Student: The site holds a tryptophan that sits in a helix, right after a glycine. It belongs to our target, an Activator of Hsp90 ATPase homologue 1/2-like C-terminal domain-containing protein from Actinomycetes.

The target sequence is: MSAGNTITLDGRPALQFERHLKHSREKVWLAVTDPEHLSHWYPLRVTELEPRAGGRIMFDDGEGTIYTATITHFDPPRLFAFDEHDPEGREREYDDHLRIELHDEGAGCRLVFTHVMTDPSIADGVFKGWTACLDALVTQLDTTE

The starting minibinder, of 93 residues, is: NRRAIEKLRRISAALIDALRREPIDEDTVARYVYKFGYVVRDNIDDPDARALAYLFADKVEEVQDLPPDDPRRARVLAEAREVARRLFDRLER

Backbone model:
């Protein structure tokens, strides 16, 4: 089931997804901010994450590229966001921006995942990728304590 | 650049292989389409090559959207392989 769509945020193309989870924000927070947990569902292997605003994230795509990002927001357990930098250092108007929001919803939480894209022409493939990855996140949460 | 082209070849080959499985390996398809998009975004500026890359991704999606056992899957997969061939011919000029 698709719980995502294309939108525009401040004039920029974005994909946004919503998941209603039966798990607390605290449990979900660990799954979305801890590199070991991230690597089970995130499409790239997370090799470093400094958990603070201004902290660095490093991703390995397994194909010879290391991506880096800078955390823009780290407000446990409700908001984690980062700017993904161009691996070739090219000048761009803005970086791809990823944002994960967790909102209390009864005993569970509502997860909102946003990807602001620099290149909307790849949106359909990226949408399918995030759909599969977020479904994997839900499965991981449902199968762990 | 040559490294990016080699990466796209490996990813496109993995996508075609995943699409040939019964059932289709949907997780592999999703992850590799994501990676394909990132490599194109970051490395391919030629608009005609980008158009071929997008067409390839569209064909991948079309195969995924066809029902299991649909005879059109083989045809659309063959079309995806041809688009990939055209893409790499252009990138390696």
């Amino acid at each position: 089931m698709s719980a995502g769509n294309t939108i525009t945020l401040d004039g920029r193309p974005a994909l946004q997804f919503e998941r209603h989870l039966k798990h607390s924000r605290e449990k979900v927070w660990l799954a979305v901010t801890d590199p070991e947990h991230l690597s089970h569902w995130y499409p790239l292997r997370v090799t470093e994450l400094e958990p603070r605003a201004g902290g660095r994230i490093m991703f390995d795509d397994g194909e010879g590229t290391i991506y880096t990002a800078t955390i823009t927001h780290f407000d446990p357990p409700r908001l984690f966001a980062f700017d993904e930098h161009d691996p070739e250092g090219r000048e761009r108007e803005y970086d791809d921006h990823l944002r994960i929001e967790l909102h209390d919803e009864g005993a569970g939480c509502r997860l909102v995942f946003t990807h602001v894209m620099t290149d909307p022409s790849i949106a359909d493939g990226v949408f399918k990728g995030w759909t599969a990855c977020l479904d994997a996140l839900v499965t991981q949460l449902d199968t762990t304590e | 650049n040559r490294r990016a082209i080699e990466k796209l070849r490996r990813i496109s080959a993995a996508l075609i292989d995943a699409l040939r499985r019964e059932p289709i390996d949907e997780d592999t398809v999703a992850r590799y389409v994501y990676k394909f998009g990132y490599v194109v975004r970051d490395n391919i500026d030629d608009p005609d090559a980008r158009a071929l890359a997008y067409l390839f991704a569209d064909k991948v999606e079309e195969v995924q959207d066809l029902p299991p056992d649909d005879p059109r899957r083989a045809r659309v997969l063959a079309e995806a392989r041809e688009v990939a061939r055209r893409l790499f011919d252009r990138l390696e000029r």

How are replacements in the binder judged?

Tutor: Structures and binding effects alike are computed, with nothing measured. Each mutant is compared with the parent sequence, the best design up to that point.

Student: Is predicted binding preserved, improved or reduced following Y34F in helix 2 and E61Y in helix 3?

Tutor: Greatly improved, and this becomes the parent sequence. The starting binder cannot be placed reliably on the target. Now F34 nestles against target P43, G129, W130 and C133, while Y61 lies against target G125 and K128. Dropping a hydroxyl plausibly suits the nonpolar patch around the tryptophan, but this mutant cannot divide the credit between its replacements.

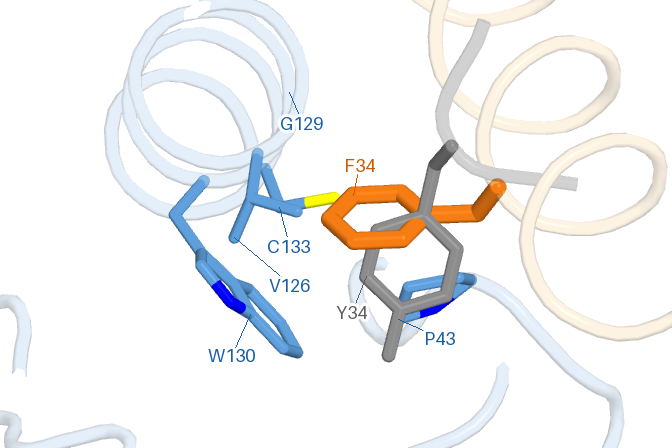
Y34F beside target P43, V126, G129, W130 and C133, with the old side chain gray, the new one orange and target residues blue. Dashes in these pictures mark polar contacts in a single prediction; the description keeps to bonds found in a majority of the models.

Student: Could K35I with R41Y, both in helix 2, boost affinity?

Tutor: No, predicted binding falls sharply. Binder K35 hydrogen-bonds to the backbone of target D61, which isoleucine only grazes. Binder R41 forms salt bridges with target E84 and D96; tyrosine trades them for hydrogen bonds to target R90, R92 and T118. The bridge from binder D42 to target R92 also goes. Lost charge pairing is a likely cost, though either replacement may contribute.

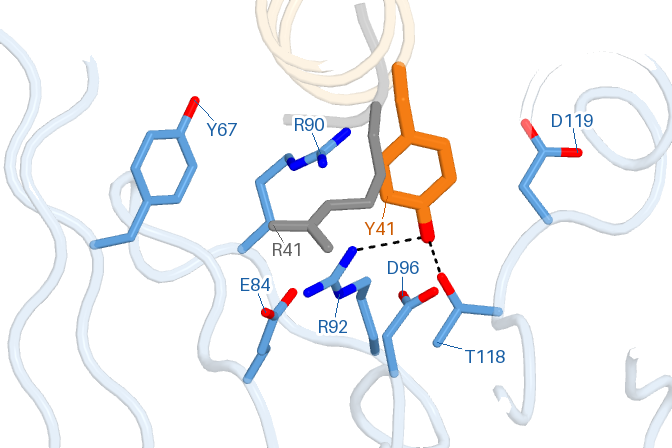
R41Y among target E84, R90, R92, D96 and T118.

Student: How would you describe the impact of Y38W in helix 2?

Tutor: Negative, the predictions say. Binder Y38 rests against target L44, Y67 and E84 and hydrogen-bonds to that glutamate. Tryptophan keeps such a bond but touches target P43 instead of L44. The larger ring may fit less well, although the contacts show no clear cause.

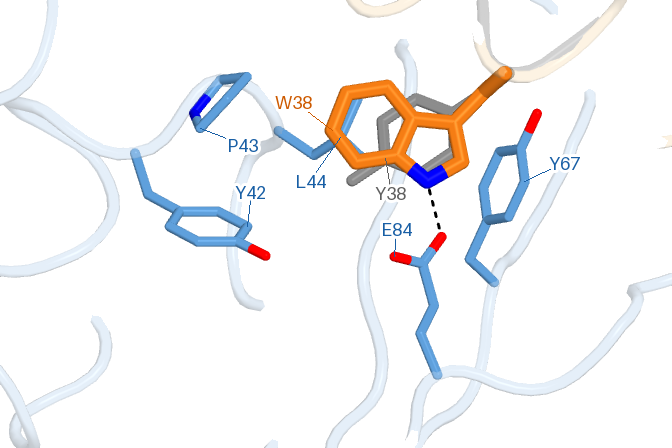
Y38W with target P43, L44, Y67 and E84.

Student: Does the R50Y mutant, changed in helix 3, bind more tightly than the parent sequence?

Tutor: No, less tightly, as modelled. A salt bridge to target D119 becomes a hydrogen bond, binder Y54 loses contact with target D119 and S121, and binder R41 loses its bridge to target E84. A positive charge appears to be the better partner for that aspartate.

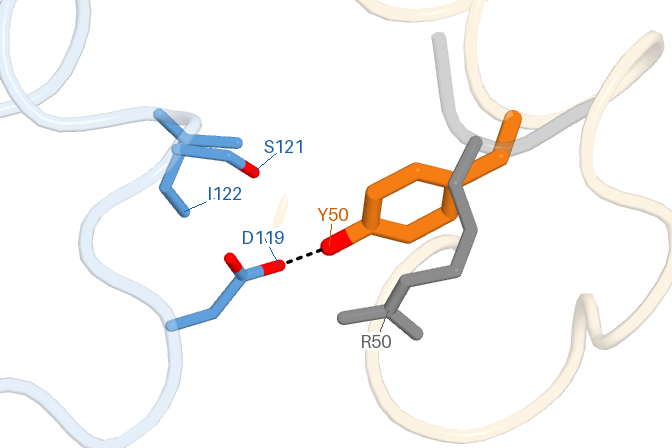
R50Y near target D119, S121 and I122.

Student: Does D65E, in helix 3, lose affinity?

Tutor: No, predicted affinity is preserved, and the parent sequence stays. Either acid forms a salt bridge with target K128, so the extra length seems tolerable.

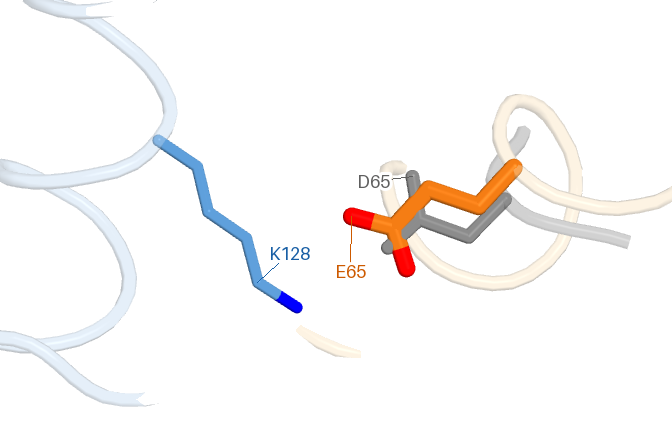
D65E beside target K128.

Student: Is binding preserved, improved or reduced following E26P?

Tutor: Improved in the prediction, so the proline is carried forward. Both residues merely brush target A132, so contacts do not explain the gain. The position is at the beginning of helix 2, where proline's restricted backbone may help set up the helix.

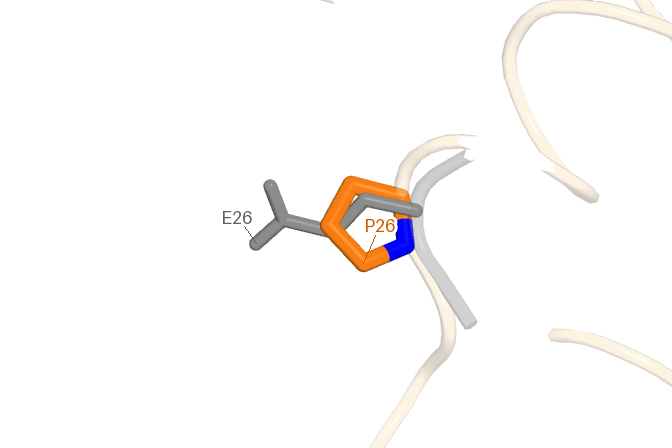
E26P on the binder, with no target residue near enough to be drawn.

Student: Could G37L, in helix 2, strengthen binding?

Tutor: Yes, it is predicted to, and it joins the parent sequence. Glycine has no consistent contact, whereas leucine reaches target I122 and G125. Binder F34 also gains target V126, and binder Y38 exchanges target L44 and E84 for I122. Leucine probably fills a nonpolar gap, and it generally supports a helix better than glycine.

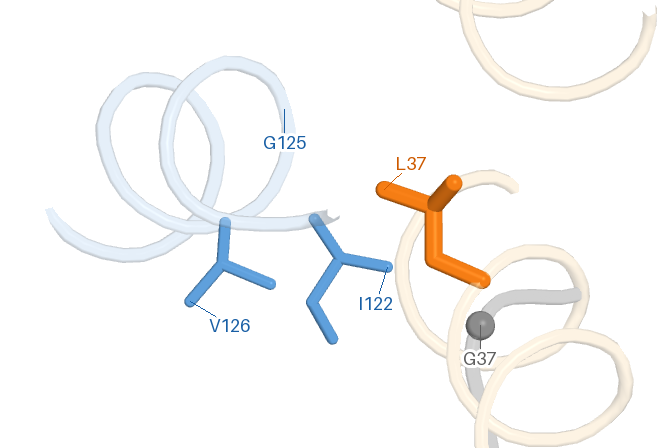
G37L with target I122, G125 and V126.

Student: What impact does Y61E, restoring the starting residue, have?

Tutor: A negative one, by computation. Both side chains touch target K128, but glutamate forms no salt bridge with it, and binder D65 loses its own. So tyrosine contributes in its own right here, perhaps by covering the target helix without crowding acids around one lysine.

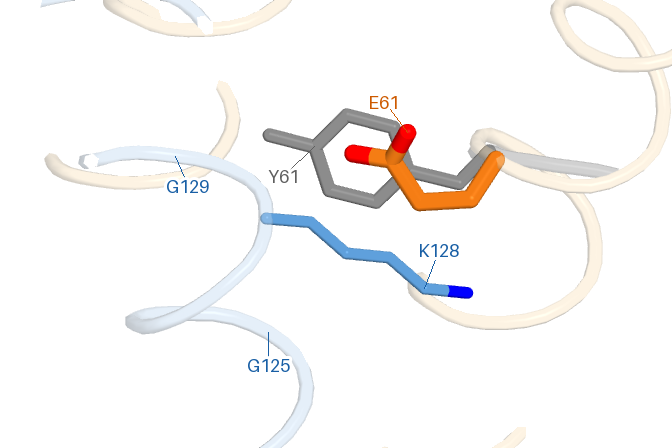
Y61E beside target G125, K128 and G129.

Student: Does the mutant with K35N and R41N bind more tightly than the parent sequence?

Tutor: No, it is expected to bind far less tightly, and no dependable bound arrangement emerges. In the parent sequence, K35 reaches target D61, and R41 pairs with target E84 and D96. Short, neutral asparagines presumably cannot serve these acidic patches, though the two effects cannot be separated.

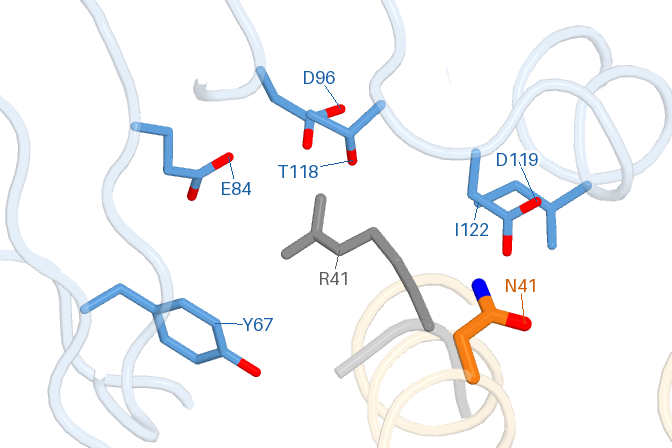
R41N with target E84, D96, D119 and I122.

Student: Is affinity lost with I11N, in helix 1, plus R41K?

Tutor: Yes, predicted affinity drops. Binder I11 leans on target E63, which asparagine hardly reaches, and binder R10 loses its hydrogen bond to that residue's backbone. K41 keeps the bridge to target D96 but not to E84. Arginine's broader charged group may span those acids better, but I11N could also account for the drop.

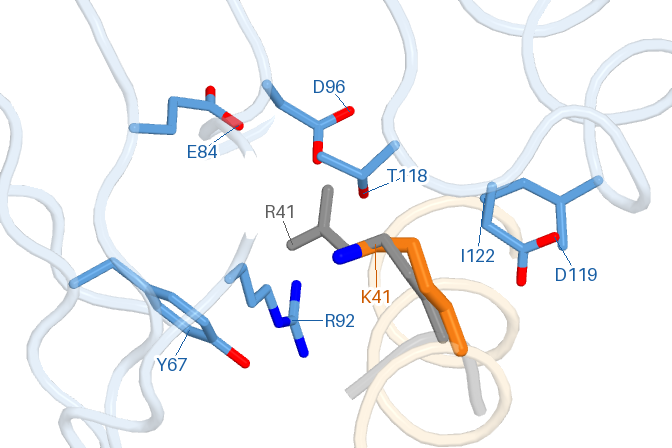
R41K among target E84, R92, D96, D119 and I122.

Student: How would you describe the impact of Y38Q with Y61F?

Tutor: Negative, as modelled. Glutamine keeps target Y67 and hydrogen-bonds to E84, but gives up I122. Phenylalanine lies against target G125 and K128, while binder D65 loses its bridge to that lysine. Either the missing ring at binder position 38 or the missing hydroxyl at 61 could be responsible.

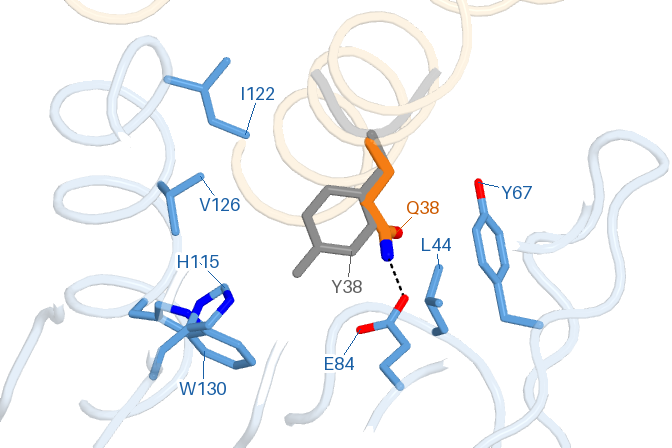
Y38Q with target L44, Y67, E84 and I122.

Student: Does Y38R alone give tighter binding than the parent sequence?

Tutor: No, predicted binding is much weaker. Arginine gains a salt bridge to target E84 and touches L44 and Y67, but leaves I122, and binder R50 loses its hydrogen bond to target S121. In this partly nonpolar setting, a salt bridge may not repay the cost of stripping water from a charge.

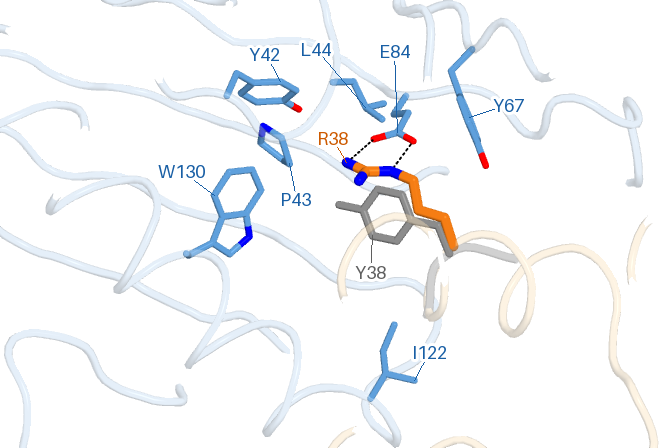
Y38R among target L44, Y67, E84 and I122.

Student: Does the mutant combining Y38W and D42Y, both in helix 2, lose affinity?

Tutor: Yes, it is predicted to. W38 contacts target Y67, E84 and H115. Y42 removes an acid from beside target D86 and spreads over target Y67, H85, D86, P87 and R92. However, binder positions 37 and 38 both lose target I122, which may outweigh the added surface. Since Y38W is unfavorable alone in an earlier parent sequence, D42Y's own effect remains open.

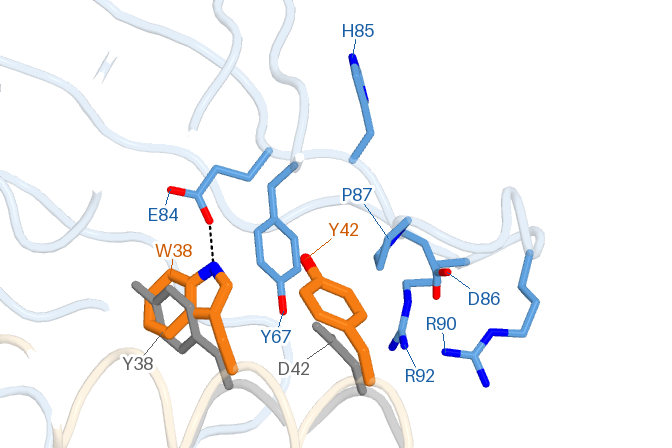
D42Y and Y38W with target Y67, E84, H85, D86, P87 and R92.

Student: Is binding preserved, improved or reduced following D27L in helix 2 and A57V in helix 3?

Tutor: Improved, by prediction, and both enter the parent sequence. Binder D27 only skims target A132 and A136, whereas leucine settles against target W41, C133 and A136. V57 just reaches target G125, where alanine makes no lasting contact. Binder A30 now meets target G129, and binder Y61 hydrogen-bonds to the backbone of target G125. Wider nonpolar coverage is a plausible reason, though neither replacement is isolated.

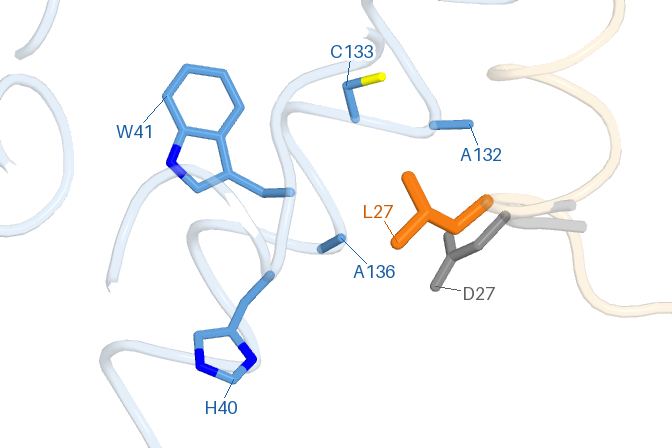
D27L beside target W41, A132, C133 and A136.

Student: Could A30H, in helix 2, boost affinity?

Tutor: No, it likely reduces binding, going by the prediction. Alanine sits against target G129. Histidine also touches target K128 and A132, but binder Y61 loses its hydrogen bond to the G129 backbone. A glycine lets helices approach closely, and a bulky residue opposite may disturb that fit.

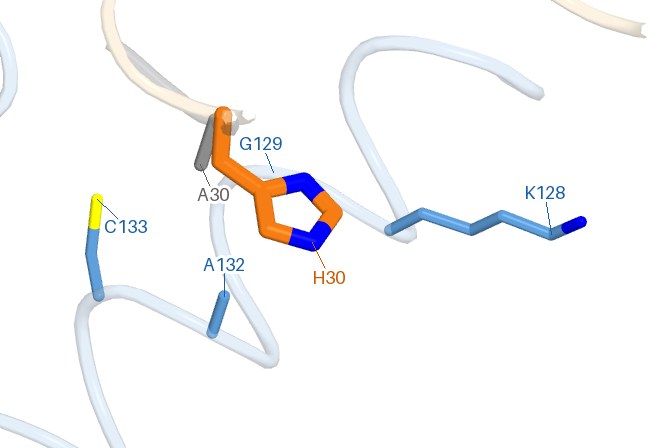
A30H with target K128, G129, A132 and C133.

Student: What is the impact of I11L?

Tutor: Negligible, as computed, so the parent sequence keeps isoleucine. Both isomers rest against target E63, suggesting that the exact branching matters little.

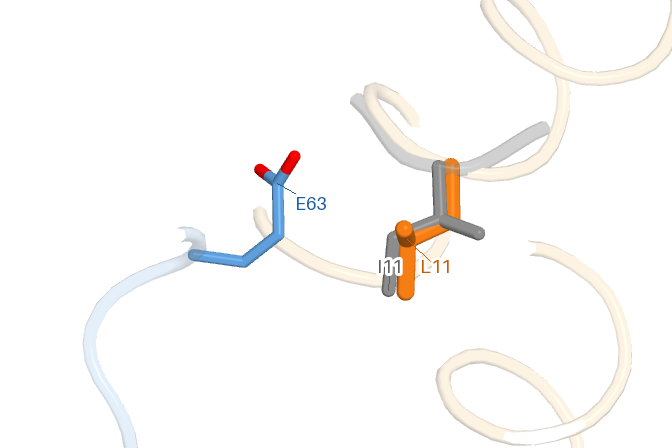
I11L beside target E63.

Student: Does the mutant with K35Y and Y38K bind more tightly than the parent sequence?

Tutor: No, less tightly in the prediction. Y35 touches target L44 and D61, and hydrogen-bonds to the backbone of target P43 instead of D61. K38 bridges to target E84 but loses I122, and binder Y61 lets go of target G125. This echoes Y38R, although K35Y may share the blame.

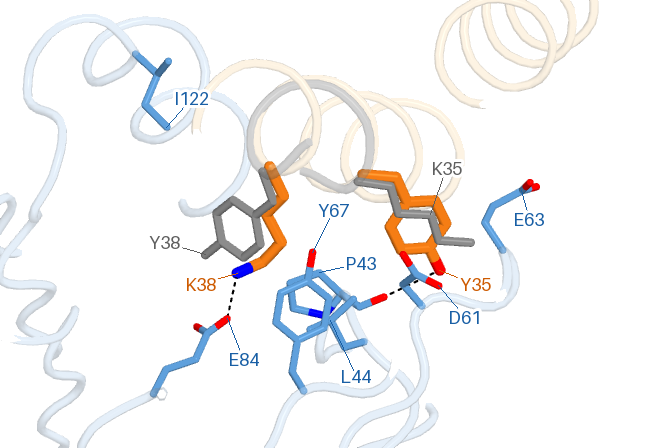
Y38K and K35Y with target P43, L44, D61, Y67, E84 and I122.

Student: Does R10I, in helix 1, lose affinity?

Tutor: No, computed affinity holds about level, and the parent sequence is unchanged. Arginine forms a salt bridge with target E63 and a hydrogen bond to its backbone, while isoleucine scarcely meets it. Those polar contacts seem to add little, perhaps because water competes for them.

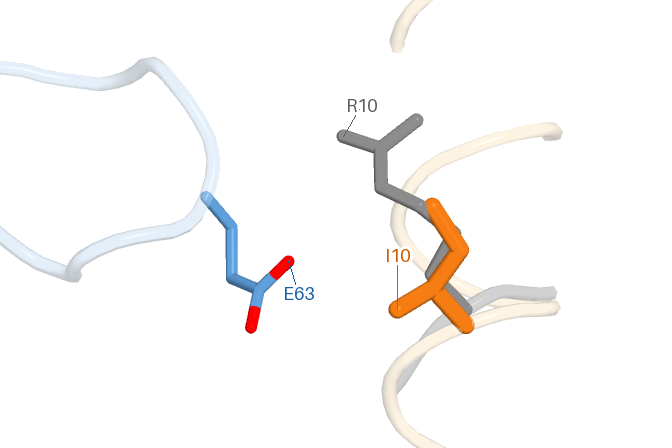
R10I beside target E63.

Student: Which design comes out best overall?

Tutor: The one carrying E26P, D27L, Y34F, G37L, A57V and E61Y. It is predicted to bind far better than the start, with a confidently modelled interface.

Its sequence is: NRRAIEKLRRISAALIDALRREPIDPLTVARYVFKFLYVVRDNIDDPDARALAYLFVDKVYEVQDLPPDDPRRARVLAEAREVARRLFDRLER

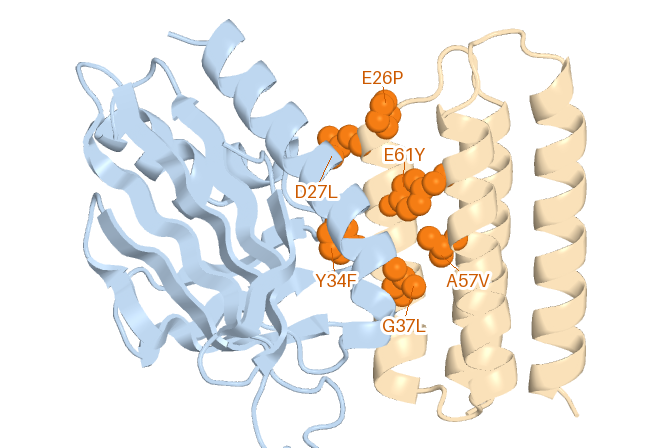
The whole final complex, with the target pale blue, the binder pale orange and side chains that differ from the start as orange spheres.

Student: What does this target want from a binder?

Tutor: The predictions favor a nonpolar face on binder helix 2: F34 against target P43 and W130, L37 against target I122 and G125, and L27 against target W41 and C133. They prefer a small A30 opposite target G129, tyrosine at 38 between target L44, Y67 and I122, and proline at 26 to begin the helix.

Around that face, they favor positive side chains near the target's acids: binder K35 by D61, R41 by D96 and R50 by D119, although only R50 is varied alone. Binder Y61 supplies a ring and backbone hydrogen bonds along the target helix. Binder positions 10, 11 and 65 tolerate the replacements tried.

They argue against bulk at binder position 30, an acid at 61, removing the charges at 35 and 41 together, and tryptophan or a positive charge at 38, even when that charge offers a new salt bridge to target E84.